# Interface mutations in a minibinder against a DsrH family protein

The target is a DsrH family protein from Methanothrix.

Target sequence: MSSVFILTKPPGNPRAELCLRMLSRNFRLYLLGDGVYNILSGCLGGAEGEIFAFTQDLRERGVSAAGIKELDDYSVMVDDIMDAGSVFAF
Starting binder sequence: KEKLFLGSSEEVEEALENLINTYKKTGDQKAIREQIDKLVDEQEKASAKLSKEEEEKIMKEAKELQAQ

Both the complexes and the binding outcomes below are computed from predicted structures; nothing here is measured.

## Lys1 to Ser and Leu4 to Phe

Both mutations fall in the binder's N-terminal loop. Lys1 only grazes the target's Met82, while Leu4 rests against the target's Phe88. After this pair of mutations, the predicted affinity for the target is higher, and the working design now carries Ser1 and Phe4. Ser1 has no steady contact. Phe4 pairs backbone to backbone with the target's Gly85 and Val87 and lies against Ser86. The added pairing may help, but the two mutations arrive together and neither can be credited alone.

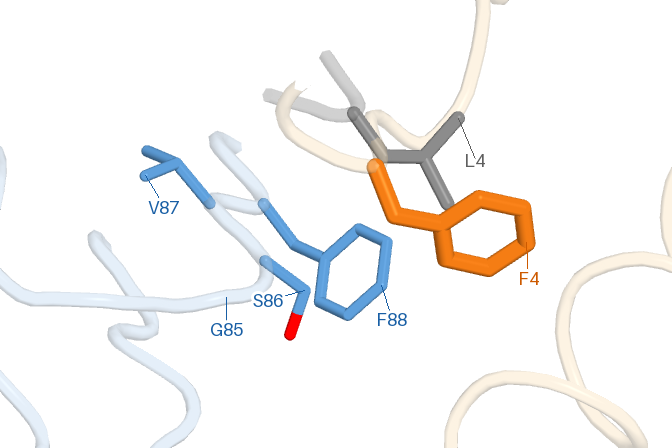
Leu4 to Phe beside the target's Gly85, Ser86, Val87 and Phe88, with the old side chain gray, the new one orange and the target's residues blue. Throughout, dashed lines are the polar contacts of just the one model drawn; some don't hold up in repeat predictions, and the text doesn't count them.

## Phe5 to Val and Tyr23 to Ile

Phe5, in the same loop, covers the target's Val87. Tyr23, on the binder's first helix, lies against the target's Ser75, Val78, Asp79 and Met82 and hydrogen-bonds to Asp79. Basically, this pair pushes predicted binding downward, and the working design stays as it was. Val5 just reaches Val87, and Ile23 keeps only Val78 and Met82. The binder also shifts in its pose. Ile cannot hydrogen-bond to Asp79, which may contribute to the loss.

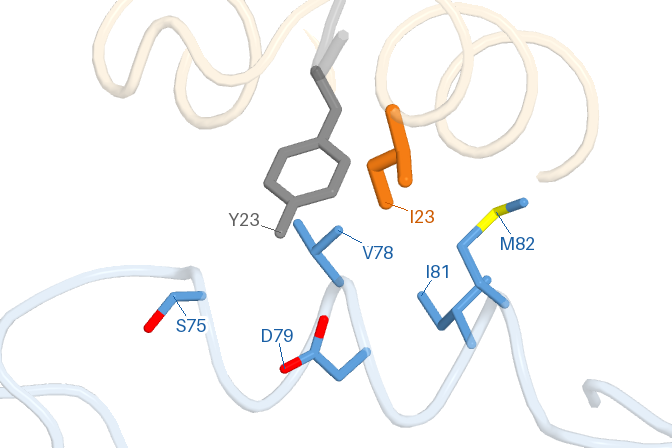
Tyr23 to Ile beside the target's Ser75, Val78, Asp79, Ile81 and Met82.

## Glu2 to Gln and Leu6 to Gly

Glu2 has no steady contact with the target. Leu6, further along the loop, sits against the target's Phe88 and Phe90. This pair vs. the working design, on predicted binding: advantage to the working design, which is kept. Gln2 gains hydrogen bonds to the backbone of the target's Ile81 and Met82, but Gly6 has only faint contact with Arg15 and Ala89, and the pose moves. Losing a greasy side chain beside two aromatic residues is a plausible cause, though the pair does not isolate it.

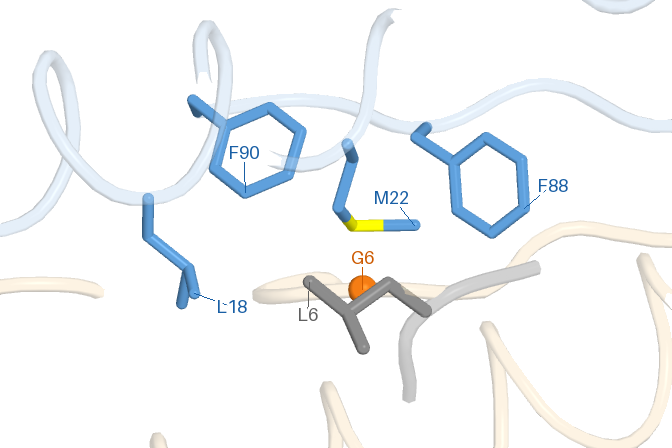
Leu6 to Gly beside the target's Leu18, Met22, Phe88 and Phe90.

## Phe4 to Glu and Tyr23 to Phe

Phe4 holds its backbone pairing with the target's Gly85 and Val87 and touches Ser86. Tyr23 has the contacts described above, including the hydrogen bond to Asp79. In our computational screen, this pair is predicted to weaken binding, so neither mutation is kept. Glu4 pairs only with Val87. Phe23 covers the same four target residues as Tyr but has no hydroxyl to bond with Asp79. Either change could matter: a charge placed in a largely nonpolar spot, or a lost polar contact.

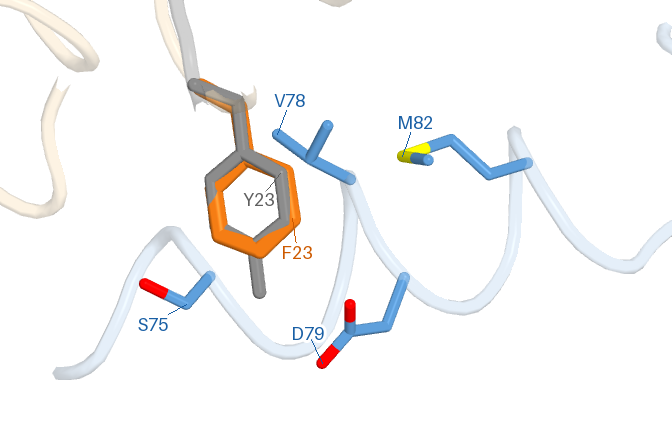
Tyr23 to Phe beside the target's Ser75, Val78, Asp79 and Met82.

## Tyr23 to Lys and Glu55 to Gln

Tyr23 again starts with its four neighbors and its hydrogen bond to the target's Asp79. Glu55, on the third helix, scarcely meets the target's Leu18. After this pair of mutations, the modelled affinity for the target is higher, and Lys23 and Gln55 join the working design. Lys23 lies against Ser75 and Val78 and forms a salt bridge with Asp79, while Gln55 settles against Leu18. Elsewhere, the binder's Glu44 gains a salt bridge with the target's Arg15. Opposite charges at Asp79 offer one likely reason, but the pair shares the credit.

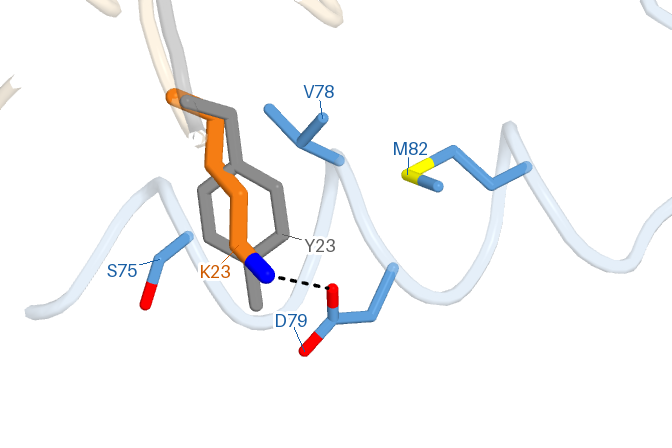
Tyr23 to Lys beside the target's Ser75, Val78, Asp79 and Met82.

## Phe5 to Leu and Gln43 to Thr

Phe5 covers the target's Val87. Gln43, on the second helix, hydrogen-bonds to the backbone of the target's Val87 and Ala89 and lies against Phe88 and Ala89. Basically, this pair pushes predicted binding nowhere, and the working design is unchanged. Leu5 turns to Phe88, while Thr43 keeps only Ala89. The binder's Lys3 gains a backbone pairing with Val87, which may offset some of what the shorter Thr gives up.

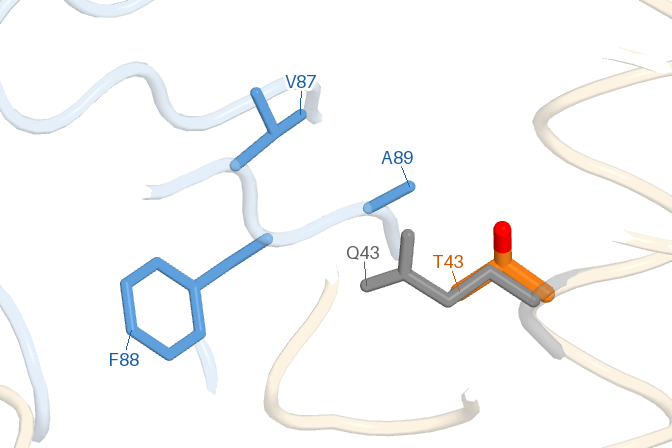
Gln43 to Thr beside the target's Val87, Phe88 and Ala89.

## Lys3 to Leu and Leu65 to Lys

Lys3, in the loop, hydrogen-bonds to the backbone of the target's Ile81, Met82 and Ala84 and lies along Met82. Leu65, on the third helix, makes marginal contact with the target's Ser3 and Ser86. This pair vs. the working design, on predicted binding: a tie, and the working design stands. Leu3 swaps the hydrogen bonds for nonpolar contact with Ala84, Gly85 and Val87, an exchange that could balance out. Lys65 touches the target as lightly as Leu did.

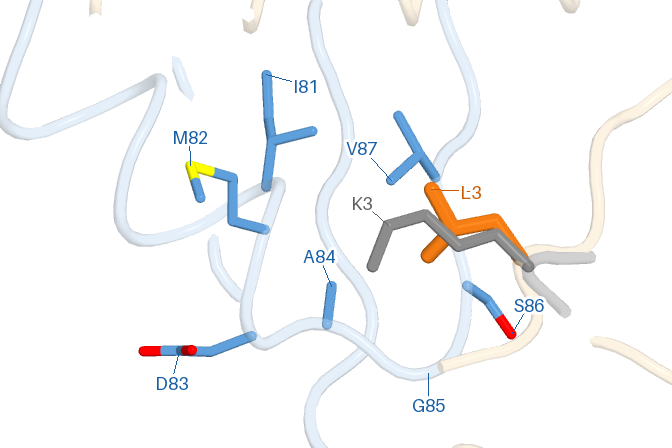
Lys3 to Leu beside the target's Ile81, Met82, Asp83, Ala84, Gly85, Ser86 and Val87.

## Phe5 to Ile and Lys23 to Tyr

Phe5 still covers the target's Val87, and Lys23 holds its salt bridge with Asp79 alongside Ser75 and Val78. In our computational screen, this pair is predicted to leave binding unchanged, and neither mutation is kept. Ile5 has slight contact with Val87. Tyr23 recovers Met82 and a hydrogen bond to Asp79 in place of the salt bridge. Both Lys and Tyr can satisfy Asp79, which may be why the exchange costs little here.

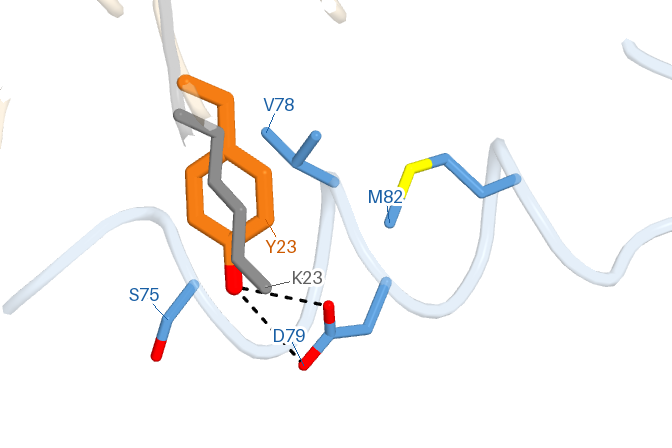
Lys23 to Tyr beside the target's Ser75, Val78, Asp79 and Met82.

## Arg33 to Leu and Val40 to Met

Both residues are on the second helix. Arg33 forms a salt bridge with the target's Asp57 and hydrogen-bonds to Tyr74, which it also covers; Val40 sits against the target's Thr8 and Ala89. After this pair of mutations, the expected affinity for the target is lower, and the working design remains. Leu33 keeps only the contact with Tyr74. Met40 reaches Ile6, Ala89 and Phe90. The uncharged Leu leaves Asp57 without its partner, a likely cost, although Met40 may share the blame.

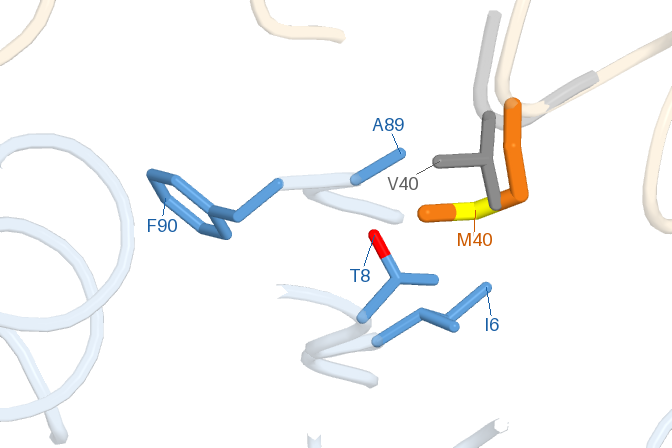
Val40 to Met beside the target's Ile6, Thr8, Ala89 and Phe90.

## Gln66 to Glu

Gln66, near the end of the third helix, hydrogen-bonds through its side chain to the backbone of the target's Met22, Ser24 and Arg25, and through its own backbone to Asn26. It also lies against Phe5, Leu23 and Ser24 of the target. Basically, this mutation pushes predicted binding downward, and Gln66 stays. Glu66 bonds instead to the backbone of Ser3 and to Ser24. Being a single change, the loss belongs to it; the charged group probably cannot replace the network the neutral amide makes.

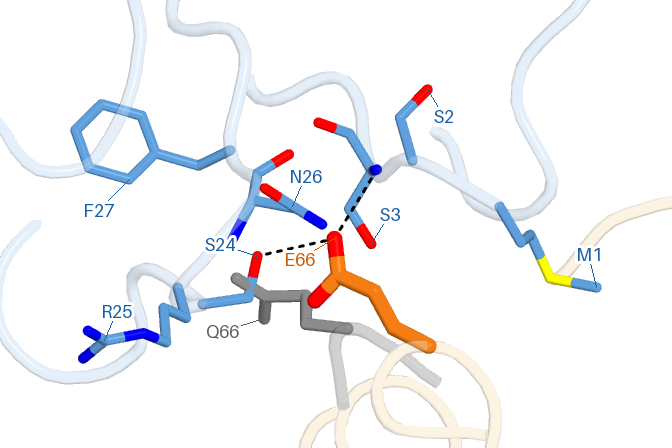
Gln66 to Glu near the target's Met1, Ser2, Ser3, Ser24, Arg25, Asn26 and Phe27, with the old binder laid onto the new pose.

## Phe4 to Leu

Phe4 pairs by backbone with the target's Gly85 and Val87 and rests against Ser86 and Phe88. This mutation vs. the working design, on predicted binding: advantage to the variant, so Leu4 returns to the working design. Leu4 keeps every one of those contacts. Elsewhere, the binder's Ile58 now meets the target's Phe88, and Met59 loses Arg21. The smaller Leu may leave room for Ile58, but the contacts explain the gain only in part.

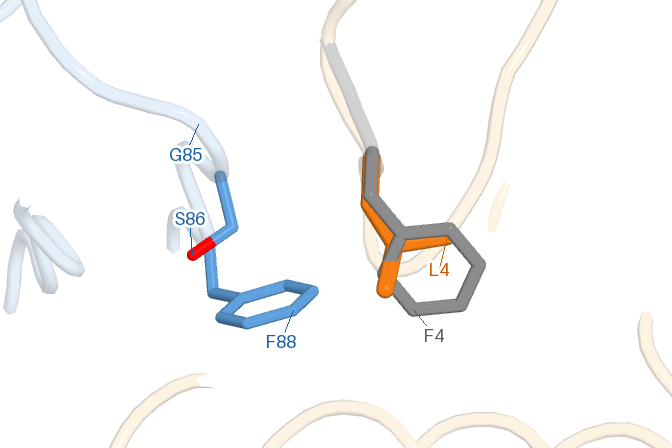
Phe4 to Leu beside the target's Gly85, Ser86 and Phe88.

## Leu19 to Met

Leu19, on the first helix, lies against the target's Val78. In our computational screen, this mutation is predicted to leave binding unchanged, and Leu19 is retained. Met19 holds Val78 and adds Ile81, while the binder's Leu6 lets go of the target's Met22. One nonpolar side chain stands in for another, which fits the even result.

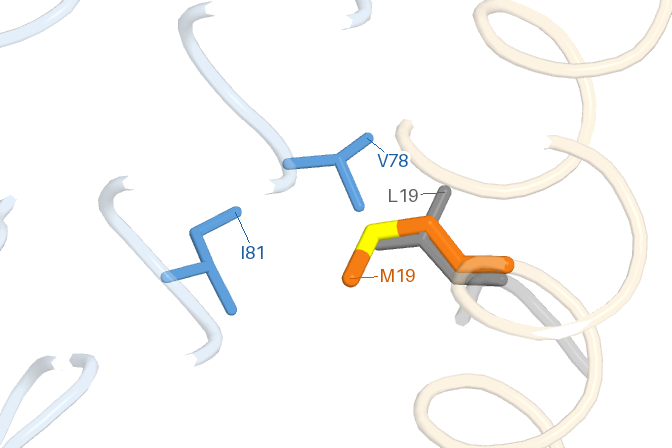
Leu19 to Met beside the target's Val78 and Ile81.

## Lys23 to Tyr and Gln66 to Glu

Lys23 forms its salt bridge with the target's Asp79, and Gln66 holds the backbone network around Met22 to Asn26. After this pair of mutations, the predicted affinity for the target is lower, and the working design is kept. Tyr23 hydrogen-bonds to Asp79 and regains Met82, but Glu66 keeps just one hydrogen bond, to Ser24. Since Gln66 to Glu also lowers predicted binding by itself, it probably accounts for at least part of this loss.

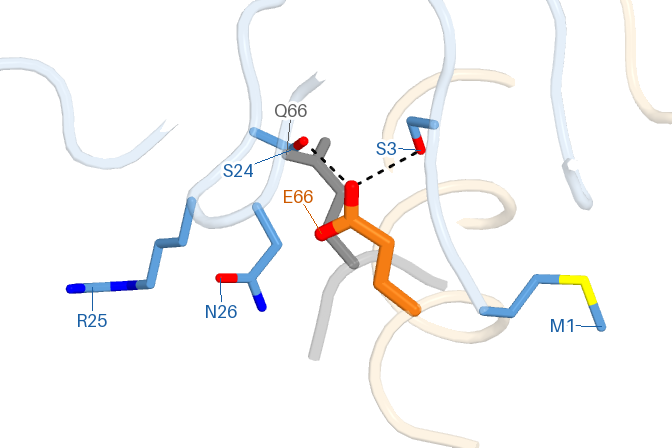
Gln66 to Glu near the target's Met1, Ser3, Ser24, Arg25 and Asn26, with the old binder laid onto the new pose.

## Ile32 to Glu

Ile32, on the second helix, lies against the target's Tyr74. Basically, this mutation pushes predicted binding nowhere, and Ile32 remains in the working design. Glu32 hydrogen-bonds to Ser75, both side chain and backbone, but places its negative charge near the target's Asp73. The new bonds and the repulsion between like charges may cancel.

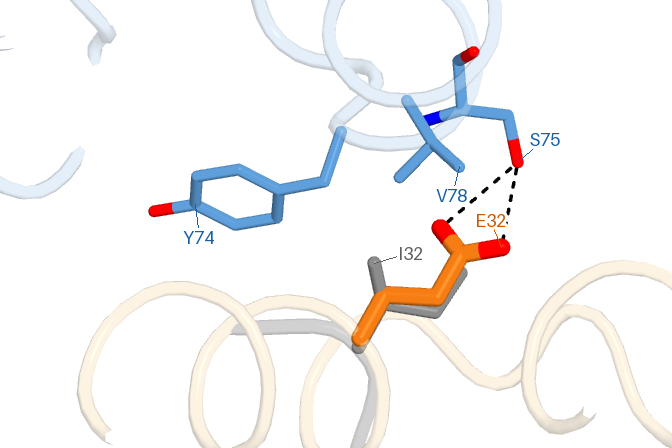
Ile32 to Glu beside the target's Tyr74, Ser75 and Val78.

## Glu2 to Gln and Leu39 to Asn

Glu2 grazes the target's Gly85, and Leu39, on the second helix, has only passing contact with Val87. This pair vs. the working design, on predicted binding: a large advantage to the working design, which stays. Neither new residue holds a steady contact, and the binder's Leu4 loses its pairing with Gly85. Such small direct changes do not explain so large a drop.

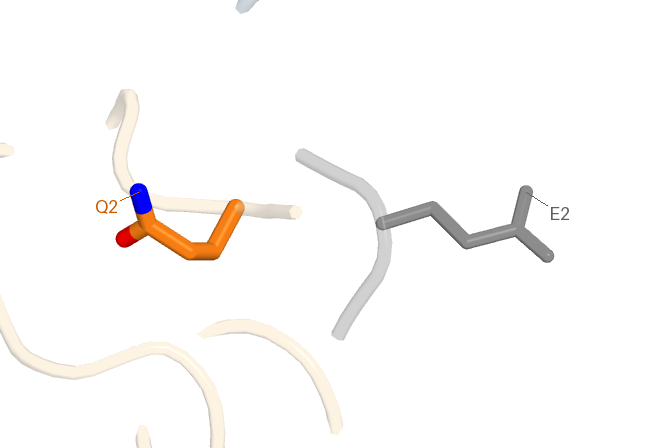
Glu2 to Gln with the old binder laid onto the new pose; no target residue is close enough to be drawn.

## Leu4 to His and Gln43 to Met

Leu4 pairs with the target's Gly85 and Val87 and touches Ser86 and Phe88. Gln43 hydrogen-bonds to the backbone of Val87 and Ala89. In our computational screen, this pair is predicted to weaken binding, and both original residues stay. His4 keeps the backbone pairing but loses Phe88; Met43 covers Val87, Phe88 and Ala89 without any hydrogen bond. Met's lack of a polar group to meet that backbone is one possible reason.

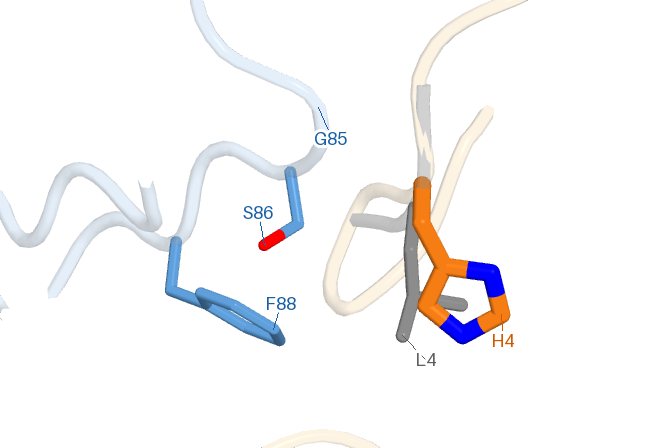
Leu4 to His beside the target's Gly85, Ser86 and Phe88.

## Gln43 to Tyr and Gln66 to Asp

Gln43 bonds to the backbone of the target's Val87 and Ala89, and Gln66 to that of Met22, Ser24 and Arg25. After this pair of mutations, the computed affinity for the target is far lower, and the working design is unchanged. Tyr43 keeps the bond to Val87 but not the one to Ala89. Asp66 merely rests against Ser24. The short, charged Asp probably cannot rebuild the network at position 66, though Tyr43 may add to the damage.

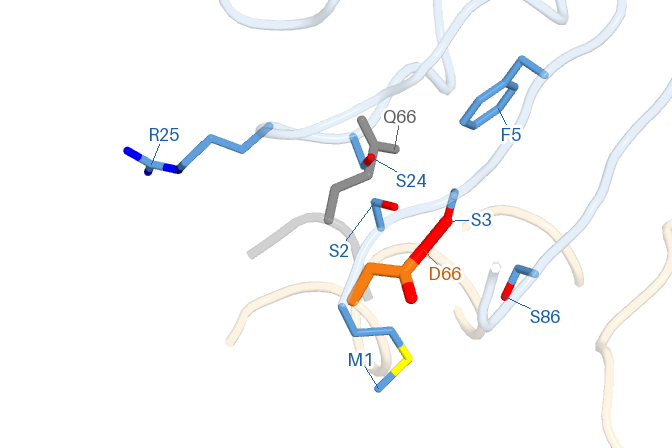
Gln66 to Asp near the target's Met1, Ser2, Ser3, Phe5, Ser24, Arg25 and Ser86.

## Lys3 to Met and Leu4 to Lys

Lys3 bonds to the backbone of the target's Ile81, Met82 and Ala84, while Leu4 combines backbone pairing with contact to Ser86 and Phe88. Basically, this pair pushes predicted binding nowhere, and the working design stands. Met3 lies along Ala84 to Val87. Lys4 keeps the backbone pairing and Ser86 but drops Phe88. Met3's nonpolar contacts may make up for the lost hydrogen bonds.

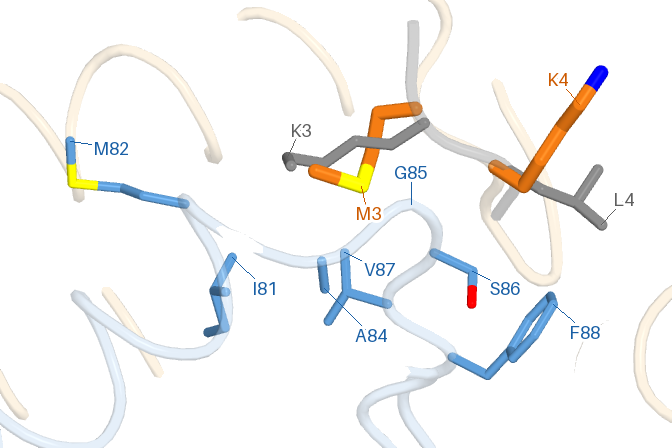
Lys3 to Met and Leu4 to Lys beside the target's Ile81, Met82, Ala84, Gly85, Ser86, Val87 and Phe88.

## Met59 to Arg and Leu65 to Asn

Both residues are on the third helix. Met59 covers the target's Leu18 and Met22; Leu65 skims Ser3 and Ser86. This pair vs. the working design, on predicted binding: a tie, and neither mutation is adopted. Arg59 keeps Met22 but not Leu18, while Asn65 gains a hydrogen bond to Ser86. That new polar contact may offset the lost nonpolar one.

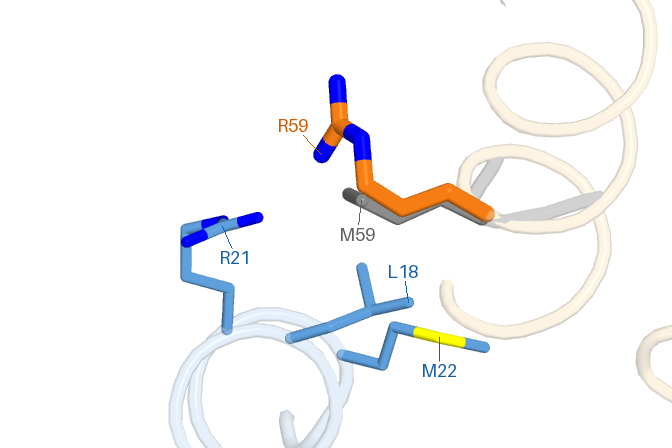
Met59 to Arg beside the target's Leu18, Arg21 and Met22.

## The best design

The best design is the one reached with Phe4 to Leu. It differs from the start by Ser1, Lys23 and Gln55, and is predicted to bind far better.

Final binder sequence: SEKLFLGSSEEVEEALENLINTKKKTGDQKAIREQIDKLVDEQEKASAKLSKEEQEKIMKEAKELQAQ

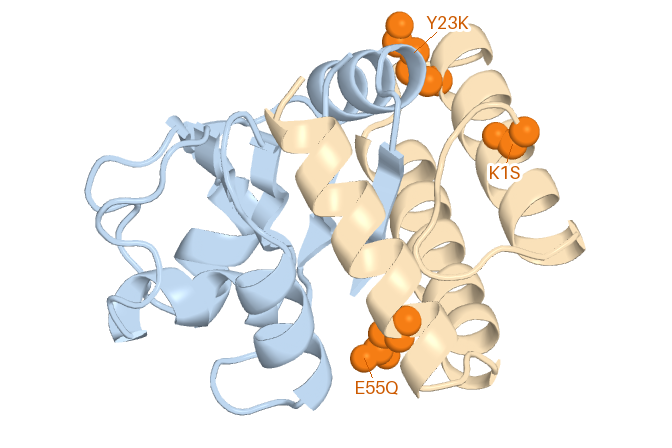
The whole final complex, with the target pale blue, the binder pale orange and the side chains that differ from the start shown as orange spheres.

## What this target wants from a binder

The clearest lesson is at position 66, where the predictions favor a neutral Gln facing the target's backbone from Met22 to Asn26. Glu lowers predicted binding alone, and every pair containing Glu or Asp there also loses.

Around the target's strand from Gly85 to Phe90, the predictions favor Leu at position 4, which beats Phe in a direct comparison. Glu and His appear there in losing pairs, but Lys in a level one. Gln43 suits the strand's backbone; Met and Tyr replace it only in losing pairs, though Thr comes out level in its pair. Leu6 is best kept nonpolar, with the caution that its change to Gly was never tested alone. Position 3 accepts Lys, Leu or Met, each in a different balance of polar and nonpolar contact.

Facing the target's Asp79, position 23 favors a side chain that can answer the acid. Lys and Tyr both do so, and their ranking is unsettled; Ile and Phe occur only in losing pairs. Arg33 likewise matches Asp57, and its loss is best avoided, although Val40 changed in the same step.

Some positions are forgiving: Leu19 to Met and Ile32 to Glu each leave predicted binding level. The main things to avoid are an acid at position 66 and, more tentatively, nonpolar replacements where the binder meets the target's acidic residues.